# Editing a minibinder against excinuclease ABC subunit C

The binder covered a surface of excinuclease ABC subunit C, from the Parcubacteria group, made up of an exposed strand edge and a neighbouring helical face rich in aromatic and basic side chains.

Target sequence: MFSTYILQSDLDGGYYYGYTEQDVASRLLEHNEGKSPYTKKFRPWKIVWYASFVTKKQAQDFEKYLKTPSGHAFSRKRFL

Starting 83-residue minibinder: SNFYVEVYQAKGKSITLLDIAAQAIIIAVAHGIPEDDLEELFEAVLNDDEKKAKEALKEIADKIGMSVEDLLKQVKKLLEQLQ

Structure prediction before any mutation:
């Protein structure tokens, strides 16, 4: 399974958009353990949304869309 | 055709046509429809345009080779995962 996911910071309420080939809960633990420089300063994080697909391309392409300005607006409106 | 997708969403929400349209986008992606082919549906949801969302749902159903009724059944299954 290949997942597109969104985290929310408990520190500042900001969102992080990501992709993982791992189980999303395991990826969250890596972020909260400080293994990613982009998320380290705003720990802890929680999962607020994900979708898991059967192909890498599906999840990566959806992540790519959600990271655009239109994708941010869409996800805030319908997923968050 | 068969596909598989799982969805998780922390927020609770009443179910509107626009919520249905958002889940249909996920289903279309899971069937291999490129995001460029879904622009009308994304725009309809962003603009709160229920008429355009209905029209785009029909187009998506045609593209993935199912009836609108069957698409909506699959959307209903995803929405049950979110409750």
């Amino acid at each position: 399974m290949f997942s597109t996911y969104i985290l929310q910071s408990d520190l500042d309420g900001g969102y992080y958009y990501g992709y993982t080939e791992q189980d999303v809960a395991s990826r969250l633990l890596e972020h909260n353990e400080g293994k990613s420089p982009y998320t380290k300063k705003f720990r802890p994080w929680k999962i607020v949304w994900y979708a898991s697909f059967v192909t890498k391309k599906q999840a990566q392409d959806f992540e790519k869309y959600l990271k655009t300005p239109s994708g941010h607006a869409f996800s805030r409106k319908r997923f968050l | 055709s068969n596909f598989y997708v799982e969805v998780y969403q922390a927020k609770g929400k009443s179910i509107t046509l626009l919520d249905i349209a958002a889940q249909a986008i996920i289903i279309a992606v899971a069937h291999g429809i490129p995001e460029d082919d879904l622009e009308e549906l994304f725009e309809a949801v962003l603009n709160d345009d229920e008429k355009k969302a209905k029209e785009a749902l029909k187009e998506i159903a045609d593209k993935i080779g199912m009836s609108v009724e069957d698409l909506l059944k699959q959307v209903k299954k995803l929405l049950e995962q979110l409750q």

Structures and outcomes alike came from computation, not from an assay. Each step edited the incumbent, the best design so far, and was compared with it.

## Step 1: L38I

With L38I, the complex was predicted to be far less stable. Neither Leu38 nor Ile38, in the binder's second helix, held a steady target contact. Elsewhere, binder Val29 lost its contact with target Phe53 and its hydrogen bond to Gln58, while other contacts formed. The β-branched isoleucine may have disturbed the binder's own helix packing.

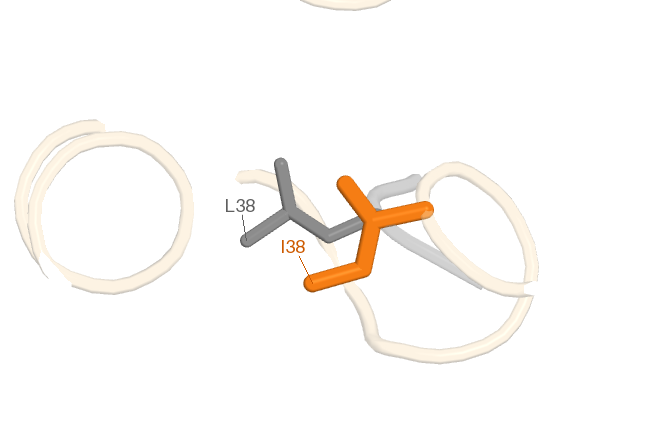
L38I, with no target residue near enough to draw; close-ups show the old side chain in gray, the new in orange and target residues in blue. In every panel, a dashed line is a polar contact in that particular model; some don't hold up in repeat predictions, and the text doesn't count them.

## Step 2: V45G

Introducing V45G weakened predicted binding sharply. Val45, in the second helix, had rested against target Phe74 and Arg78, and the variant could not be placed reliably. Glycine probably both removed that nonpolar cover and loosened the helix.

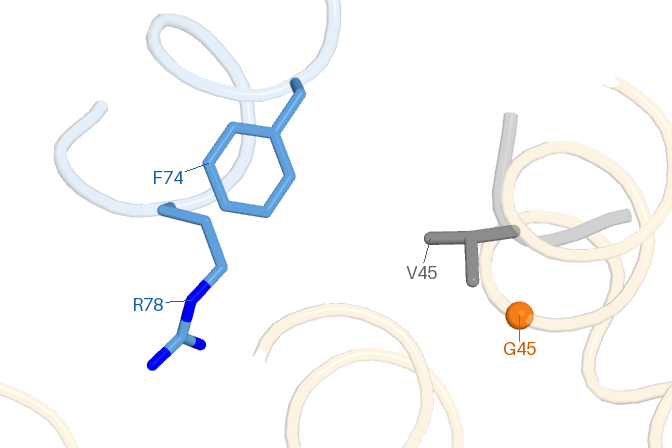
V45G beside target Phe74 and Arg78.

## Step 3: Y8H

The Y8H variant was dropped, with far worse computed binding. On the binder's strand, Tyr8 had lain across target Ile47, Val48 and Tyr50. Histidine kept the backbone hydrogen bond and packing with Tyr50 but lost the aliphatic pair, suggesting that its smaller, more polar ring covered too little.

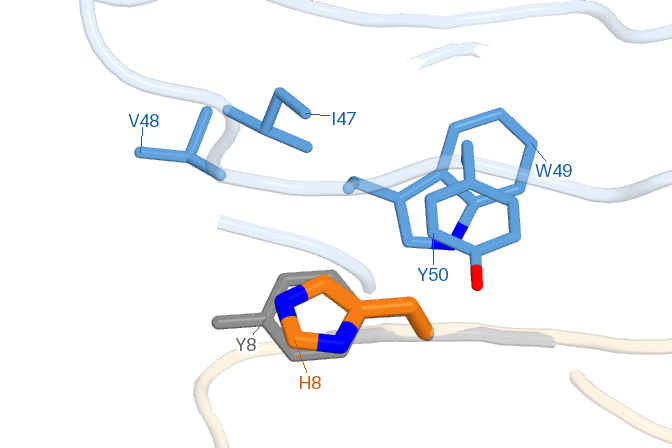
Y8H with target Ile47, Val48, Trp49 and Tyr50.

## Step 4: A30G

A30G left an about equally good binder in the model, and the incumbent stayed. Glycine, in the first helix, gave up alanine's contact with target Phe53 but kept the backbone hydrogen bond to Gln58. The methyl group apparently contributed little.

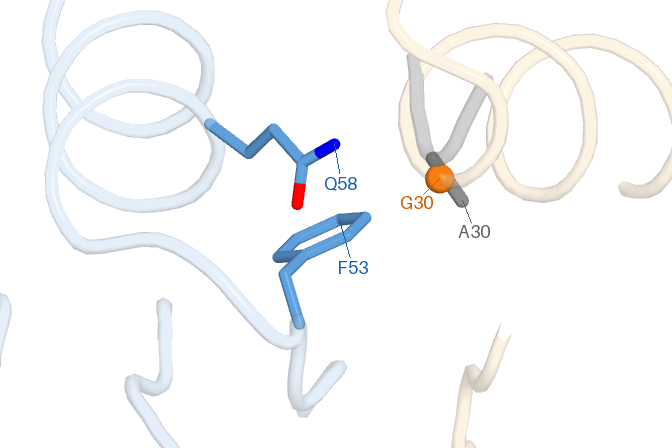
A30G near target Phe53 and Gln58.

## Step 5: E35D

Once the binder acquired E35D, the modelled complex was less stable. Glu35, in the second helix, had leaned on target Asp61 despite their like charges and hydrogen-bonded to the Phe62 backbone. Aspartate only grazed Asp61 and Tyr65, so the lost reach seemed to outweigh any relief from repulsion.

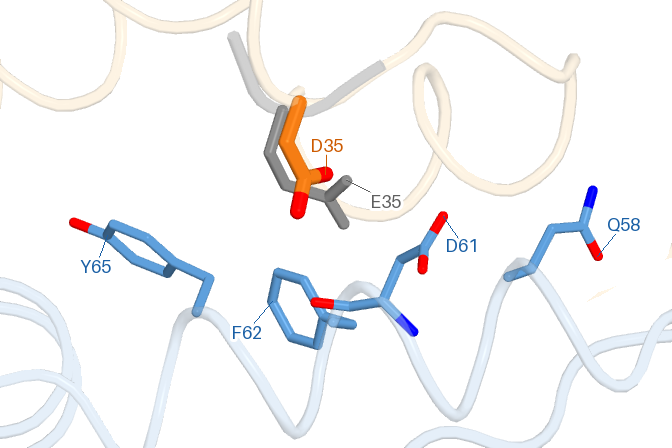
E35D among target Gln58, Asp61, Phe62 and Tyr65.

## Step 6: I25N

When I25N was introduced, expected binding fell steeply. Ile25, in the first helix, had met target Phe74, whereas the variant had no trustworthy docked arrangement. A polar amide was probably a poor partner for that aromatic surface.

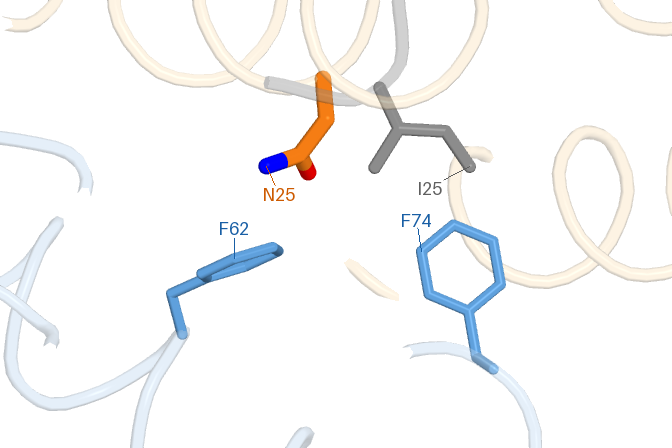
I25N laid onto the earlier design's pose, with target Phe62 and Phe74.

## Step 7: K11F

The K11F variant was predicted to bind far worse and was discarded. Lys11, in a binder loop, had lain along target Phe79 and Leu80 and hydrogen-bonded to the Leu80 backbone. Phenylalanine's side chain cannot donate such a bond, which may partly explain why the complex became uncertain.

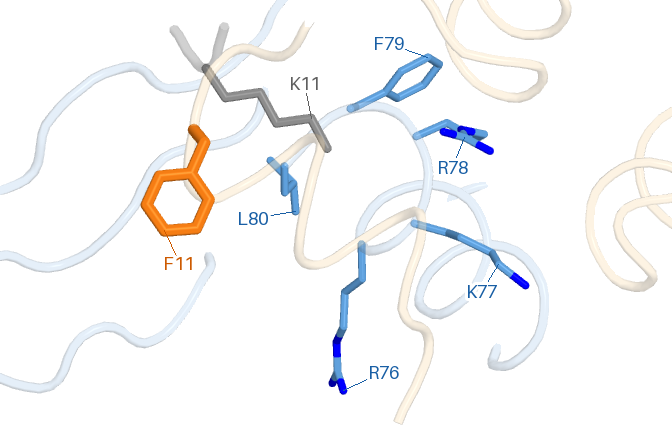
K11F superimposed on the earlier design's pose, beside target Arg76 through Leu80.

## Step 8: F42G

F42G made a much weaker binder by prediction. Phe42, in the second helix, had nestled against target Tyr65 and Phe74, while glycine merely brushed Phe74. Binder Ile25 and Ile26 picked up Tyr65 and Phe62 respectively, but this apparently could not replace the missing ring.

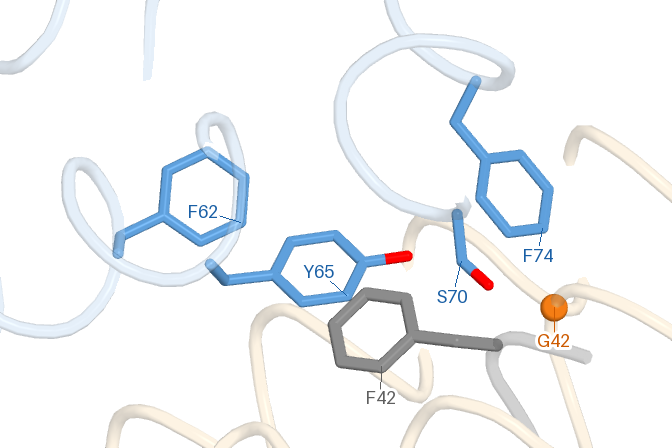
F42G facing target Phe62, Tyr65, Ser70 and Phe74.

## Step 9: V75A

With V75A, the complex was computed to be more stable, and this design became the incumbent. Neither side chain, in the binder's fourth helix, steadily touched the target. Elsewhere, binder Tyr8 gained target Trp49, and binder Lys13 traded an unfavorable charge pairing with Arg78 for packing against it and a hydrogen bond to the Leu80 backbone. Binder Lys11 lost Phe79. The benefit was presumably indirect, perhaps because alanine suits a helix better than valine.

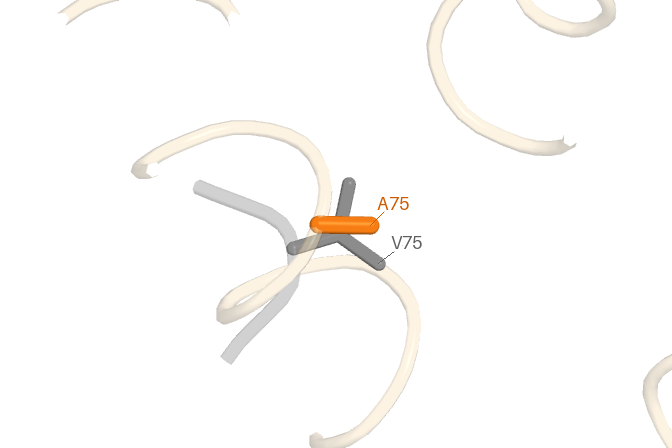
V75A, with no target residue close enough to show.

## Step 10: I25V

Adding I25V left predicted binding about the same, so it was not kept. Valine retained isoleucine's contact with target Phe74 and added Phe62, which binder Phe42 lost. Set beside the asparagine result, this suggested that nonpolar character mattered more here than exact size.

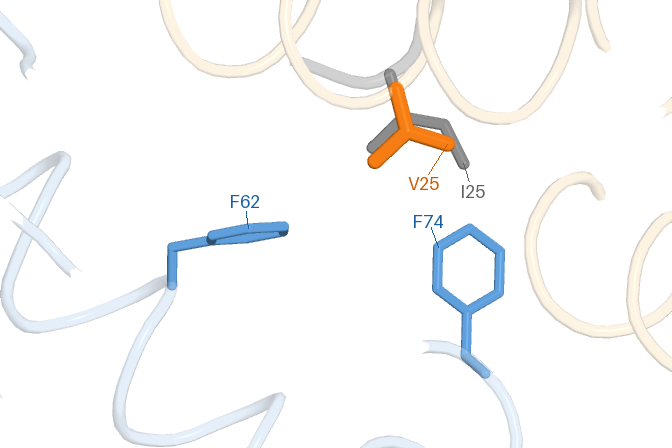
I25V against target Phe62 and Phe74.

## Step 11: V45W

The V45W variant was rejected, its modelled binding far poorer. The incumbent's Val45 touched target Phe74 and Arg78 and hydrogen-bonded to Arg78 through its backbone. With tryptophan, no dependable complex emerged. Since glycine had also fared badly, the site seemed to need a side chain of moderate size.

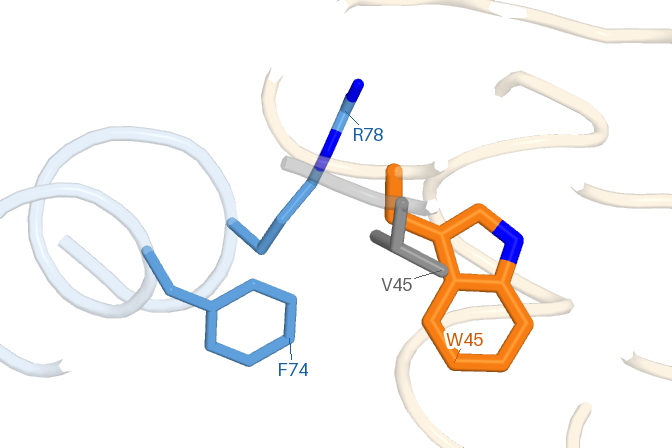
V45W next to target Phe74 and Arg78.

## Step 12: V7L

V7L left the binder with much lower expected affinity. Val7, on the binder's strand, had only skimmed target Trp49, Tyr50 and Ala51, and the variant's placement was uncertain. Those faint contacts did not explain the loss, though leucine's lower preference for strands might have contributed.

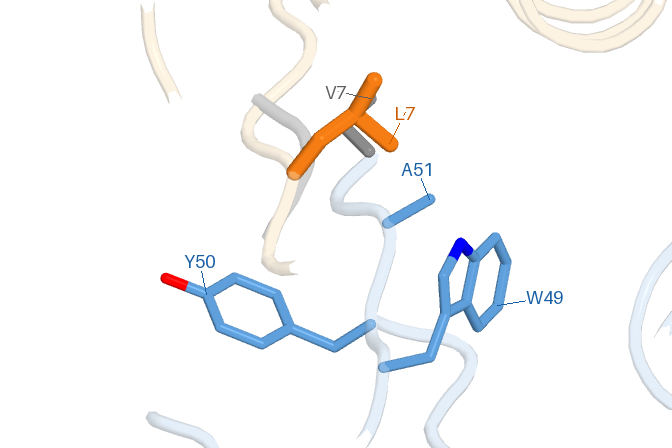
V7L alongside target Trp49, Tyr50 and Ala51.

## Step 13: Q23R

Given Q23R, the predicted complex was far less stable. Gln23, in the first helix, had scarcely reached target Phe79, whereas arginine lay against it and hydrogen-bonded to the Arg78 backbone. However, binder Lys11 lost target Leu80 and binder Leu46 lost Phe74. Extra positive charge beside this basic stretch may have cost more than the new contacts returned.

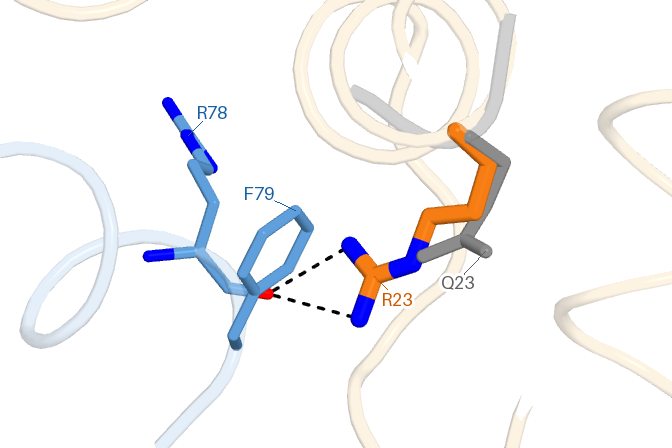
Q23R near target Arg78 and Phe79.

## Step 14: D19N

Introducing D19N improved computed binding, and the variant, still carrying V75A, became the incumbent. In the first helix, Asp19's salt bridge with target Arg78 gave way to a hydrogen bond from asparagine, and binder Lys13 gained contact with Leu80. A neutral amide may have held the arginine at a lower cost in shed water.

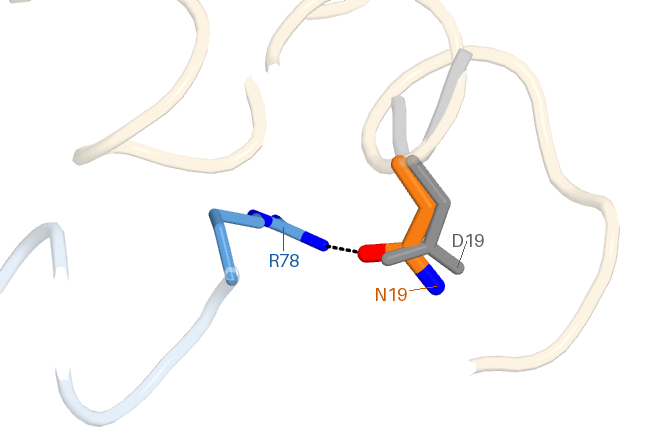
D19N with target Arg78.

## Step 15: L38I

The L38I variant, now made in the V75A/D19N background, was again predicted to bind far worse and was dropped. Leu38 still had no steady target contact, and this time the complex could not be modelled with confidence. The repeat supported a role for leucine within the binder's fold.

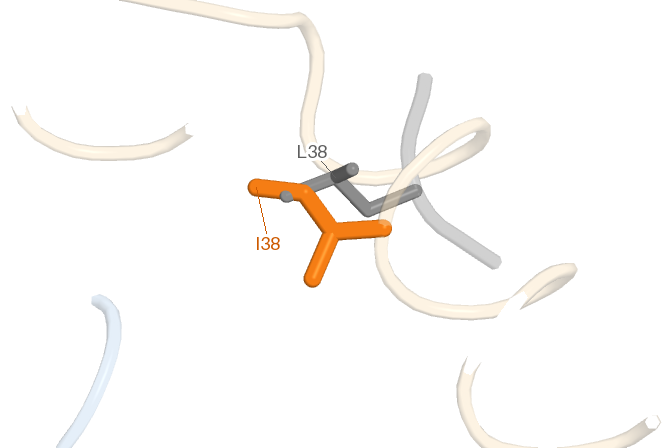
L38I overlaid on the earlier design's pose, with no target residue within drawing range.

## Step 16: Q9F

Q9F gave a weaker binder in the prediction and was not kept. On the binder's strand, phenylalanine touched target Trp49 and Phe79 just as glutamine had. Elsewhere, binder Leu46 lost Phe74, and binder Glu35 regained both its hydrogen bond to Phe62 and its closeness to the like-charged Asp61. The local contacts did not account for the decline.

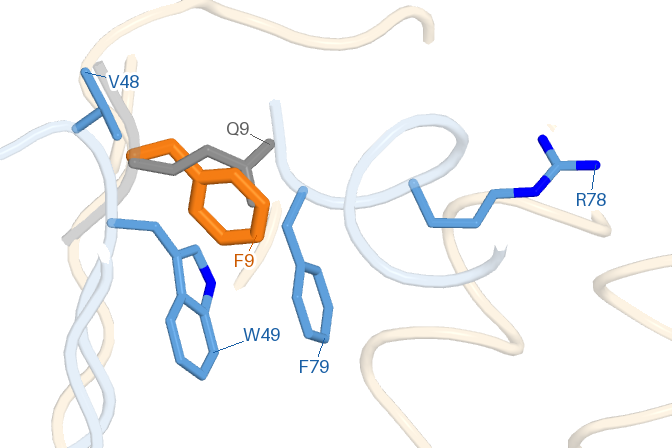
Q9F among target Val48, Trp49, Arg78 and Phe79.

## The final design

The best design overall was V75A/D19N, which had a confidently modelled interface and was predicted to bind far better than the start.

Final sequence: SNFYVEVYQAKGKSITLLNIAAQAIIIAVAHGIPEDDLEELFEAVLNDDEKKAKEALKEIADKIGMSVEDLLKQAKKLLEQLQ

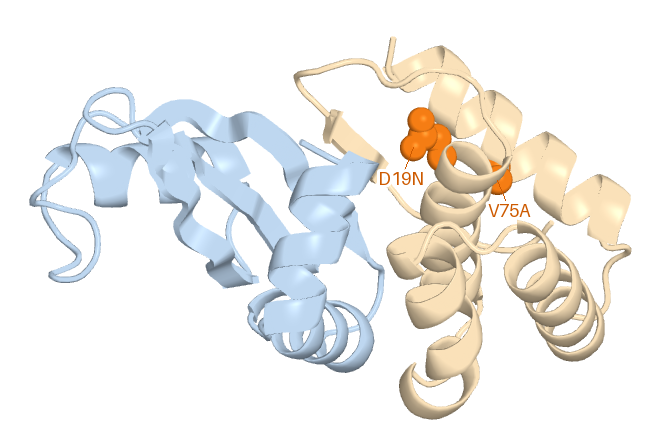
The final complex, with the target pale blue, the binder pale orange and the side chains changed by V75A/D19N as orange spheres.

## What this target wants from a binder

The predictions favored a binder strand paired through its backbone with target Val48, Tyr50 and Ser52, with Tyr8 covering the nonpolar side chains there, and Val7 and Gln9 retained. Over target Phe62, Tyr65 and Phe74, they favored fitted hydrophobic groups from the binder: isoleucine or valine at 25, a ring at 42 and a compact valine at 45.

At the target's basic end, the favored binder kept Lys11 and offered Arg78 a neutral hydrogen-bond partner at 19, while its Asp48 formed salt bridges with Lys77 and Arg78. Elsewhere on the binder, glutamate was preferred to aspartate at 35, and position 30 tolerated glycine. Leu38 and Ala75 were favored without steady target contacts.

The predictions argued against glycine at binder positions 42 and 45, asparagine at 25, histidine at 8, arginine at 23, and new aromatic bulk at 9, 11 or 45. Even the conservative-looking V7L and L38I carried large predicted costs.